The target is the EIIB component of a PTS system, the phosphotransferase machinery that bacteria use to import sugars. Its binding site combines methionine-rich helical surfaces with neighbouring loops and the end of a strand.

Target sequence: MKKILLCCAAGMSTSMVVQRMEKAAKEKNIAVEIDAVGLEEFSEQISGCDCCLLGPQIKYKLADFAPLAGKLNKPIAVINMMDYGMMNGEKILAEAISMIENARIAQ

Starting binder, an 87-residue minibinder: SFREELIEAVEEHIEFFKKEKEKFPDDPEIQQAFDDLLRELRKVLRFLKENPNMSDRETFEVMVEVAELNLDALFKVDDRVVRLRRQ

Backbone model:
């Protein structure tokens, strides 16, 4: 089971994206666990996940979070603004899965 | 068609945001942000339905507008929620 961490400043827009990603996973029979957290929870939660996606509103945190994720070999990226705005859960999920699989190949 | 897929998406977005608005019944700033968004999305929905011969390029431009409307409202609400947590 793949574990995806979504991180944002507040939970509202993230809950929308999580719902849409979970719908896409169910339709494709993909086993995933998706957790949404705020900025202060990132450091504690990332070790238990396979990747992290940042909401576009907190793109500026990538420079701070990437070294932490890198030490744990966890891929991290900012969600595409267009995909986030359209609540395109299928495309966001596919990106997360791609990140996880690419990281496993590199290891 | 791409136009019909976008219509379905906008209808789904309208229903989703109506439900999200109900989570903040006593915050007029959040209520206004969702009301403004819903008004604009309904205008977009009407435009899409009234123009069945739209090209895929024109449909893509409308989709960009929908994404921008959604982001603007969501970021306003997220900013308001952050401010409330600091009080």
């Amino acid at each position: 089971m793949k574990k995806i961490l979504l991180c944002c400043a507040a939970g509202m827009s993230t809950s929308m994206v999580v719902q849409r990603m979970e719908k896409a996973a169910k339709e494709k029979n993909i086993a995933v666990e998706i957790d949404a957290v705020g900025l202060e929870e990132f450091s504690e939660q990332i070790s238990g996940c396979d990747c992290c996606l940042l909401g576009p509103q907190i793109k500026y945190k990538l420079a701070d979070f990437a070294p932490l994720a890198g030490k744990l070999n966890k891929p991290i990226a900012v969600i595409n603004m267009m995909d986030y705005g359209m609540m395109n859960g299928e495309k966001i999920l596919a990106e997360a899965i791609s990140m996880i699989e690419n990281a496993r190949i590199a290891q | 068609s791409f136009r019909e897929e976008l219509i379905e998406a906008v209808e789904e977005h309208i229903e989703f945001f109506k439900k999200e608005k109900e989570k903040f019944p006593d915050d007029p700033e959040i209520q206004q942000a969702f009301d403004d968004l819903l008004r604009e999305l309904r205008k977009v929905l009407r435009f899409l339905k009234e123009n069945p011969n739209m090209s895929d390029r024109e449909t893509f431009e409308v989709m960009v507008e929908v994404a921008e409307l959604n982001l603007d409202a969501l970021f306003k609400v997220d900013d308001r929620v952050v401010r409330l947590r600091r009080q």

Nothing here is measured: all structures and outcomes come from computational prediction. The binder meets the target mainly through helices 1 and 3. Each trial makes one or more swaps in the working design, the best binder so far, and is judged against it.

## Trial 1

True or false: the variant with E12K, L74A and F75D would outperform the starting binder. False, it is predicted to underperform.

On binder helix 1, Lys12 gives up the salt bridges to target Arg20 and Lys23. On helix 3, Ala74 no longer reaches target Met16, and Asp75 gains a hydrogen bond to target Gln57 while binder Asp79 loses its own. No single swap can be blamed.

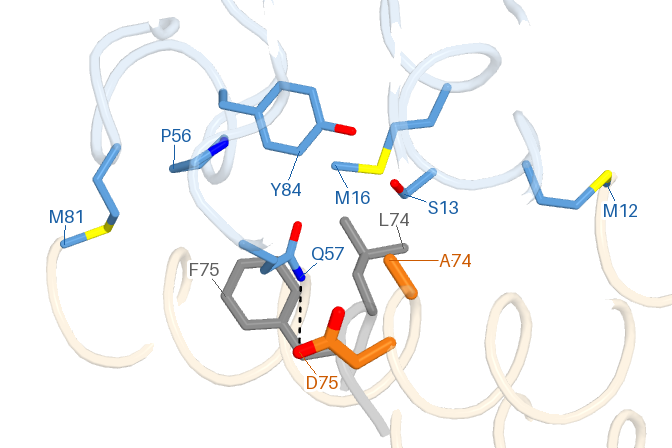
L74A and F75D near target Ser13, Met16 and Gln57, with old side chains gray, new ones orange and target residues blue. These views use one predicted model apiece and draw its polar contacts as dashes; a bond that most other predictions lack is treated as absent in the text.

## Trial 2

Does D78E strengthen the binder's hold on the target? Yes, it strengthens predicted binding.

Asp78, on binder helix 3, hydrogen-bonds only to target Ser13. Glu78 keeps those bonds and adds others along the target backbone from Ala9 to Met12, also resting against Cys8. One extra methylene probably carries the carboxylate far enough to nestle into this loop. D78E joins the working design.

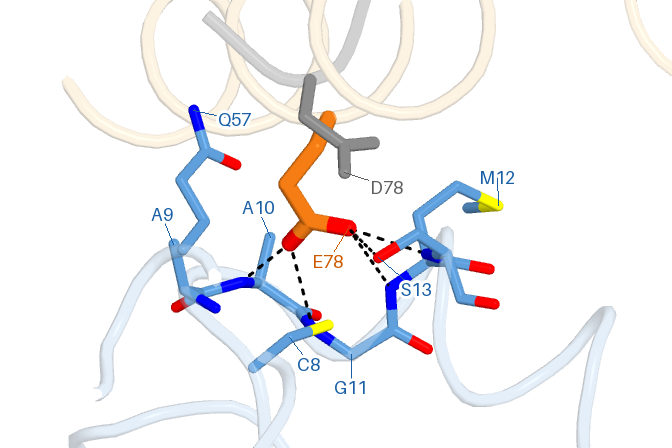
D78E beside target residues Cys8 through Ser13.

## Trial 3

Would ordering F16L give a better binder? Yes, a better binder is expected.

Leu16, on binder helix 1, retains the ring's contacts with target Met16, Arg20 and Met87, but not Gln19. Binder Phe17 now reaches target Met16, and binder Glu20 and Val77 meet target Met12. A smaller hydrophobic side chain may let its neighbours settle closer. F16L is carried forward.

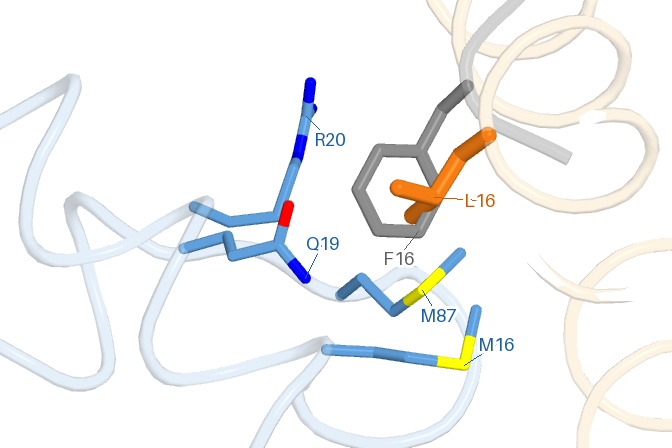
F16L among target Met16, Gln19, Arg20 and Met87.

## Trial 4

Do E12Q, N70H and F75E together impair binding? Yes, modelled binding is severely impaired.

Binder Gln12 trades the salt bridges for a hydrogen bond to target Arg20. On helix 3, His70 still bonds to target Gly85, but Glu75 only grazes target Gln57, which also loses its bond to binder Asp79. This trial alone cannot apportion the damage.

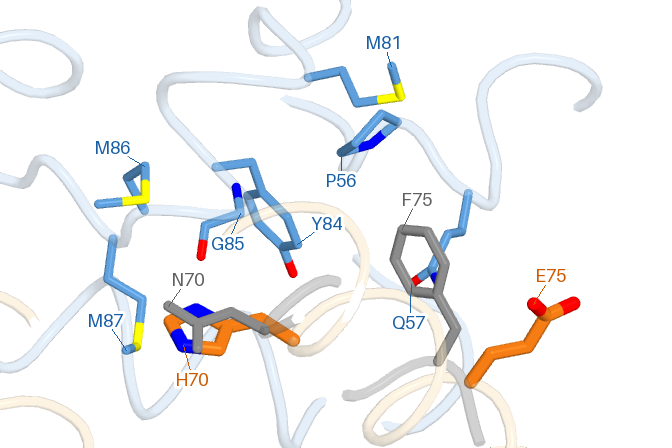
N70H and F75E near target Gln57 and Gly85.

## Trial 5

Is the effect of E78D on affinity enhancing, neutral or detrimental? Detrimental, by prediction.

Shortening binder residue 78 withdraws it from the target loop, leaving only Ser13 as a partner. Binder Asp79, Val81 and Val82 lose contacts too. The reversal supports the idea that reach matters, since the charge is unchanged.

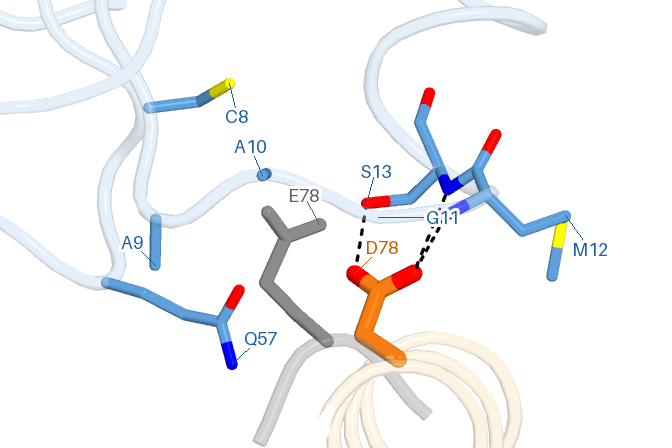
E78D beside target Cys8 through Ser13.

## Trial 6

True or false: combining E20I, K23R and F75I would beat the working design. False, predicted binding falls far short.

On binder helix 1, Ile20 keeps target Met16 but loses Met12, and Arg23 finds no lasting partner where lysine brushes target Gln19. Binder Ile75 still touches target Gln57, though binder Asp79 stops bonding to it. New packing elsewhere apparently fails to compensate, and the individual effects remain unresolved.

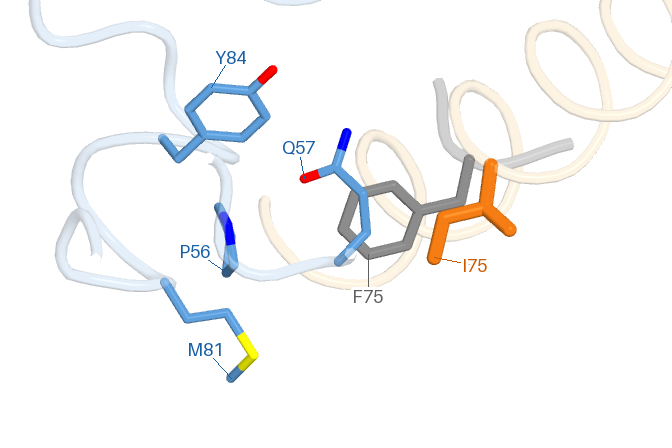
F75I near target Pro56, Gln57, Met81 and Tyr84.

## Trial 7

Does F17K tighten the binder's grip? No, computed binding gets much weaker.

Phe17, on binder helix 1, lies against target Met16 and Met87. The lysine variant cannot be placed reliably on the target, so its contacts are unknown. A likely cause is the cost of putting a charge against greasy methionines.

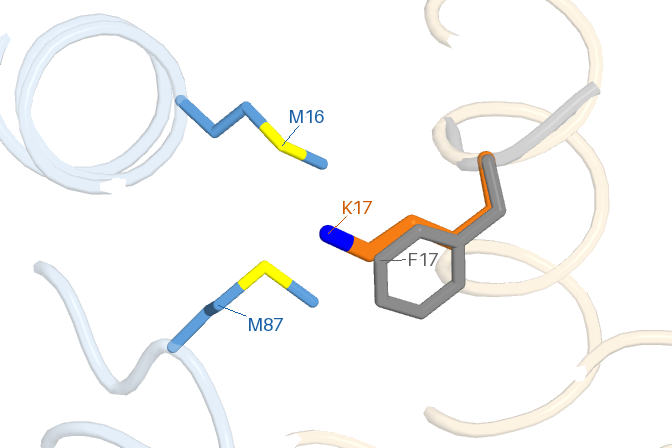
F17K laid onto the earlier design's pose, beside target Met16 and Met87.

## Trial 8

Would ordering N70H alone yield a better binder? No, a far worse one is predicted.

Binder Asn70 hydrogen-bonds to the backbone of target Gly85. Histidine keeps that bond and adds packing there, so the contacts do not explain the drop. Perhaps a ring fits poorly so near the backbone. This swap could account for much of the loss in trial 4.

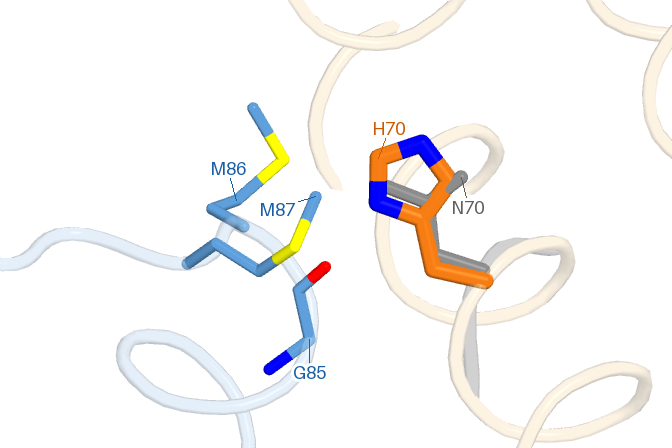
N70H beside target Gly85, Met86 and Met87.

## Trial 9

Does E78M impair binding? Yes, predicted binding suffers greatly.

Binder Met78 touches target Cys8, Ala10, Ser13 and Gln57, but makes none of glutamate's hydrogen bonds. Length alone seems insufficient: the loop's backbone NH groups probably need strong acceptors.

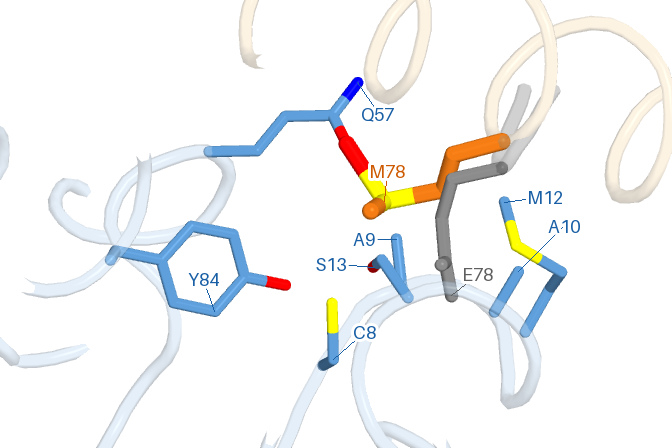
E78M near target Cys8, Ala10, Ser13 and Gln57.

## Trial 10

How does E12Y rate for affinity: enhancing, neutral or detrimental? The computed effect is detrimental.

Binder Tyr12 leans on target Arg20, replacing the salt bridges to Arg20 and Lys23. The swap both removes charge and adds bulk, so the lost bridges need not be the cause; the ring itself may suit this spot poorly.

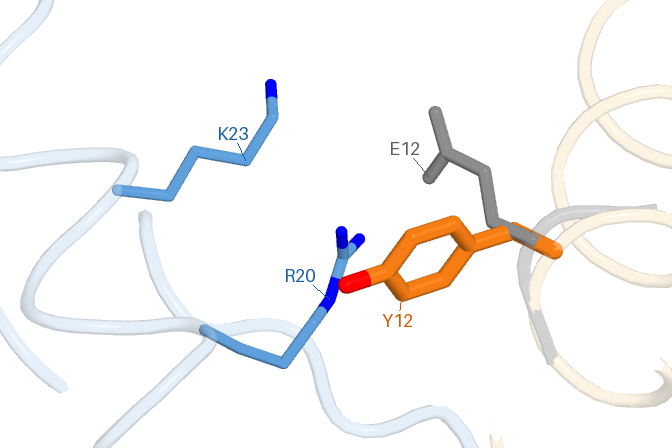
E12Y beside target Arg20 and Lys23.

## Trial 11

True or false: F75Y would outperform the working design. False, it is expected to bind less well.

Either ring at binder position 75 rests against target Gln57, but with tyrosine, binder Asp79 loses its hydrogen bond to that glutamine. The added hydroxyl may disturb the local arrangement.

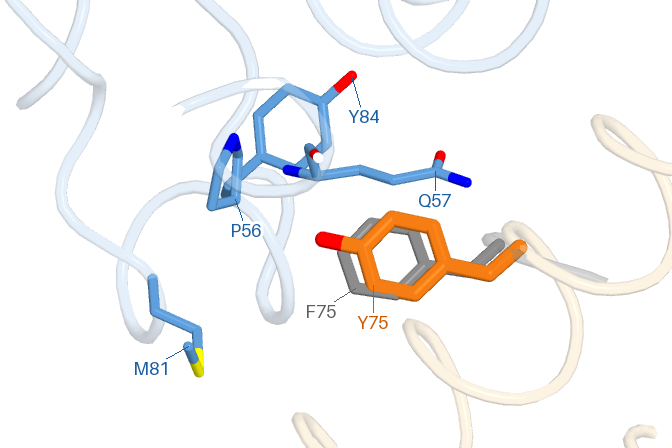
F75Y near target Gln57, Met81 and Tyr84.

## Trial 12

Does V66F strengthen the hold on the target? No, modelled binding becomes much weaker.

On binder helix 3, both valine and phenylalanine touch target Met86, but binder His13 loses its packing on that methionine. Despite contacts gained elsewhere, the larger side chain probably crowds a spot that valine already fills.

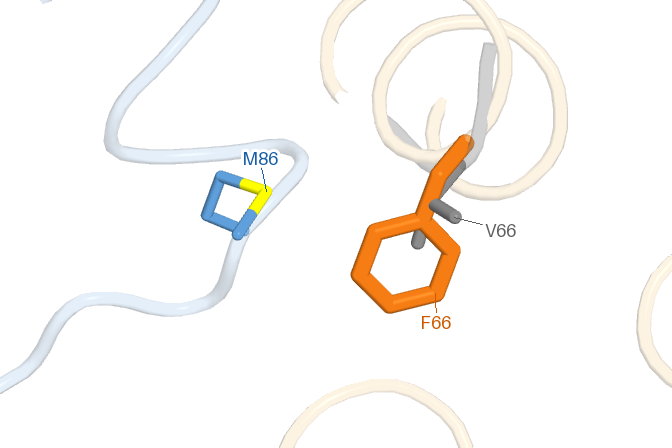
V66F beside target Met86.

## Trial 13

Would ordering K19E, E20F and V77I together give a better binder? Yes, the prediction is a better binder.

On binder helix 1, Glu19 hydrogen-bonds to target Gln19, whereas lysine has no stable partner. Phe20 covers target Ser15 and Met16 instead of Met12 and Met16. On helix 3, Ile77 keeps valine's contact with target Met12. Binder Phe34, on helix 2, now reaches target Met16 too, suggesting a fuller hydrophobic cluster. All three swaps enter the working design, with their separate contributions unresolved here.

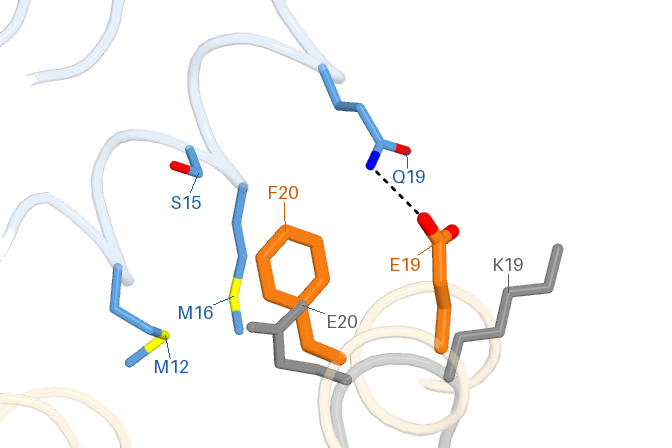
E20F and K19E near target Met12, Ser15, Met16 and Gln19.

## Trial 14

Does F20L impair binding? Yes, it is predicted to impair binding severely.

Binder Leu20 touches target Met12 rather than Ser15 and Met16. Binder Glu19 loses its bond to target Gln19, and binder Phe34 parts from target Met16. The ring's shape apparently supplies something that hydrophobicity alone does not.

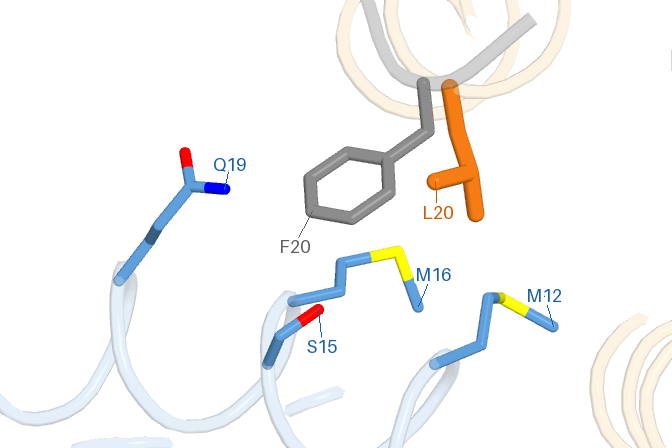
F20L near target Met12, Ser15 and Met16.

## Trial 15

Is L74S enhancing, neutral or detrimental for affinity? It is modelled as detrimental.

Binder Leu74 sits against target Ser13 and Met16, which serine merely skims. Binder Phe34 and Phe75 also lose methionine contacts. A small polar residue probably leaves this patch underfilled, echoing the contact lost with alanine in trial 1.

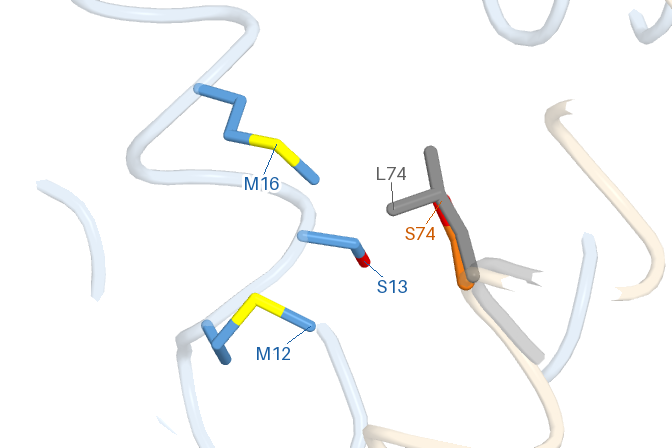
L74S beside target Met12, Ser13 and Met16.

## Trial 16

True or false: N70F would bind better than the working design. False, its predicted binding is far poorer.

Binder Phe70 touches target Met16, Gly85 and Met87 but forfeits the backbone hydrogen bond, and helix 1 loses some contacts with target Arg20 and Lys23. Since histidine also fares badly while keeping the bond, excess bulk is the likelier shared cause.

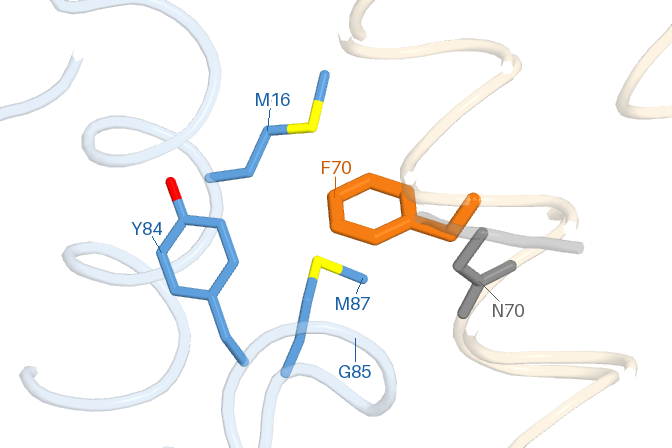
N70F among target Met16, Gly85 and Met87.

## Trial 17

Does E78S strengthen binding? No, binding is expected to weaken sharply.

Binder Ser78 makes only glancing contact with target Ala10, Met12 and Gln57, and the hydrogen bonds to the loop vanish. Taken with aspartate and methionine, serine suggests that this position needs both reach and a carboxylate.

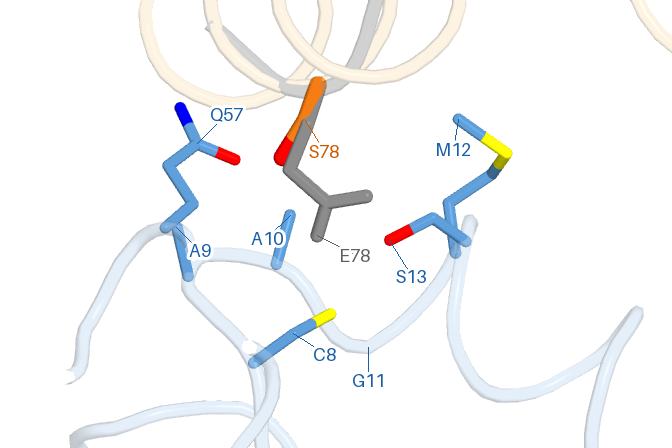
E78S beside target Cys8 through Ser13 and Gln57.

## Trial 18

Would ordering F20E improve on the working design? No, it gives a worse binder by prediction.

Binder Glu20 returns to target Met12 and Met16, while binder Glu19 and Phe34 lose their target contacts. Because the other swaps from trial 13 remain, this isolates a benefit from Phe20. Glutamate costs less than leucine, possibly because it still touches target Met16.

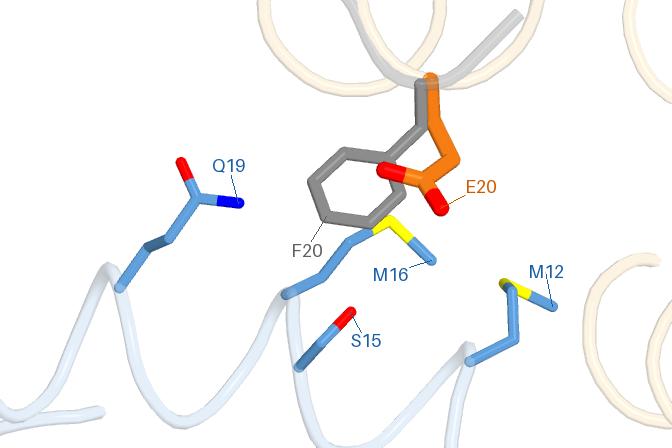
F20E near target Met12, Ser15, Met16 and Gln19.

## Trial 19

Does E12G impair binding? No, predicted binding is left about intact.

Binder Gly12 scarcely contacts target Arg20, and the salt bridges to Arg20 and Lys23 disappear. They seem to add little, perhaps because water competes for these charges. Tyrosine's earlier penalty therefore more likely reflects its ring. The working design keeps Glu12.

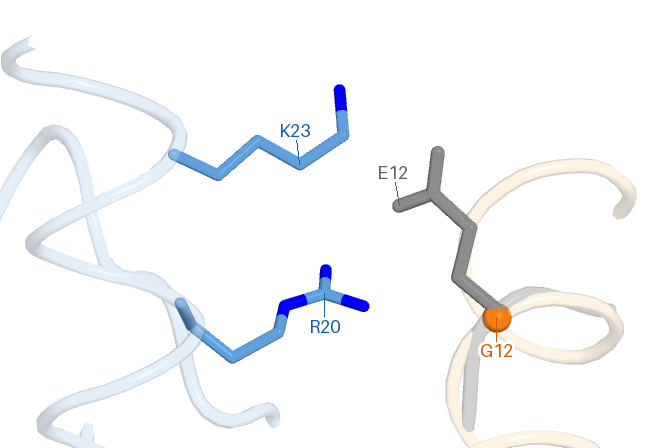
E12G beside target Arg20 and Lys23.

## The resulting design

The best design is that of trial 13, carrying F16L, K19E, E20F, V77I and D78E. It is predicted to bind far better than the start, with a confidently modelled interface.

Final sequence: SFREELIEAVEEHIELFKEFKEKFPDDPEIQQAFDDLLRELRKVLRFLKENPNMSDRETFEVMVEVAELNLDALFKIEDRVVRLRRQ

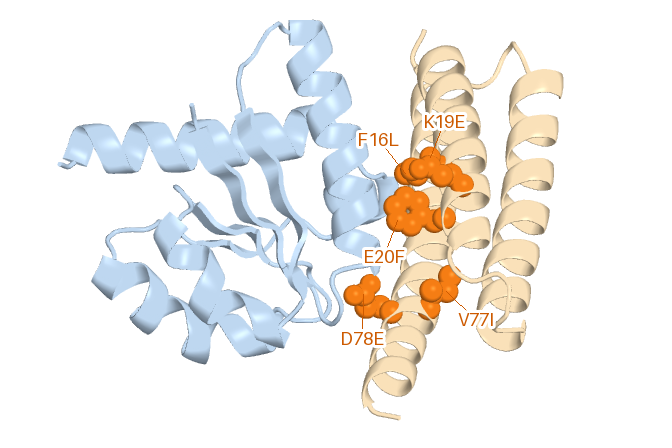
The whole final complex, with the target pale blue, the binder pale orange and side chains that differ from the start as orange spheres.

## What this target wants

The predictions favor glutamate at binder position 78, reaching the target backbone from Ala10 to Ser13. They also favor a hydrophobic cluster around target Met16 and Met87, built from binder Leu16, Phe17, Phe20 and Leu74. Shape matters within it: leucine beats phenylalanine at 16, while the reverse holds at 20.

Near target Gly85 and Met86, compact binder residues Asn70 and Val66 are preferred, and binder Phe75 suits target Gln57 better than tyrosine. Binder Glu19 and Ile77 are never tested alone, and the salt bridges of Glu12 appear dispensable.

In the binder, the predictions argue against shorter or uncharged residues at 78, lysine at 17, serine at 74, and bulky rings at 12, 66 or 70.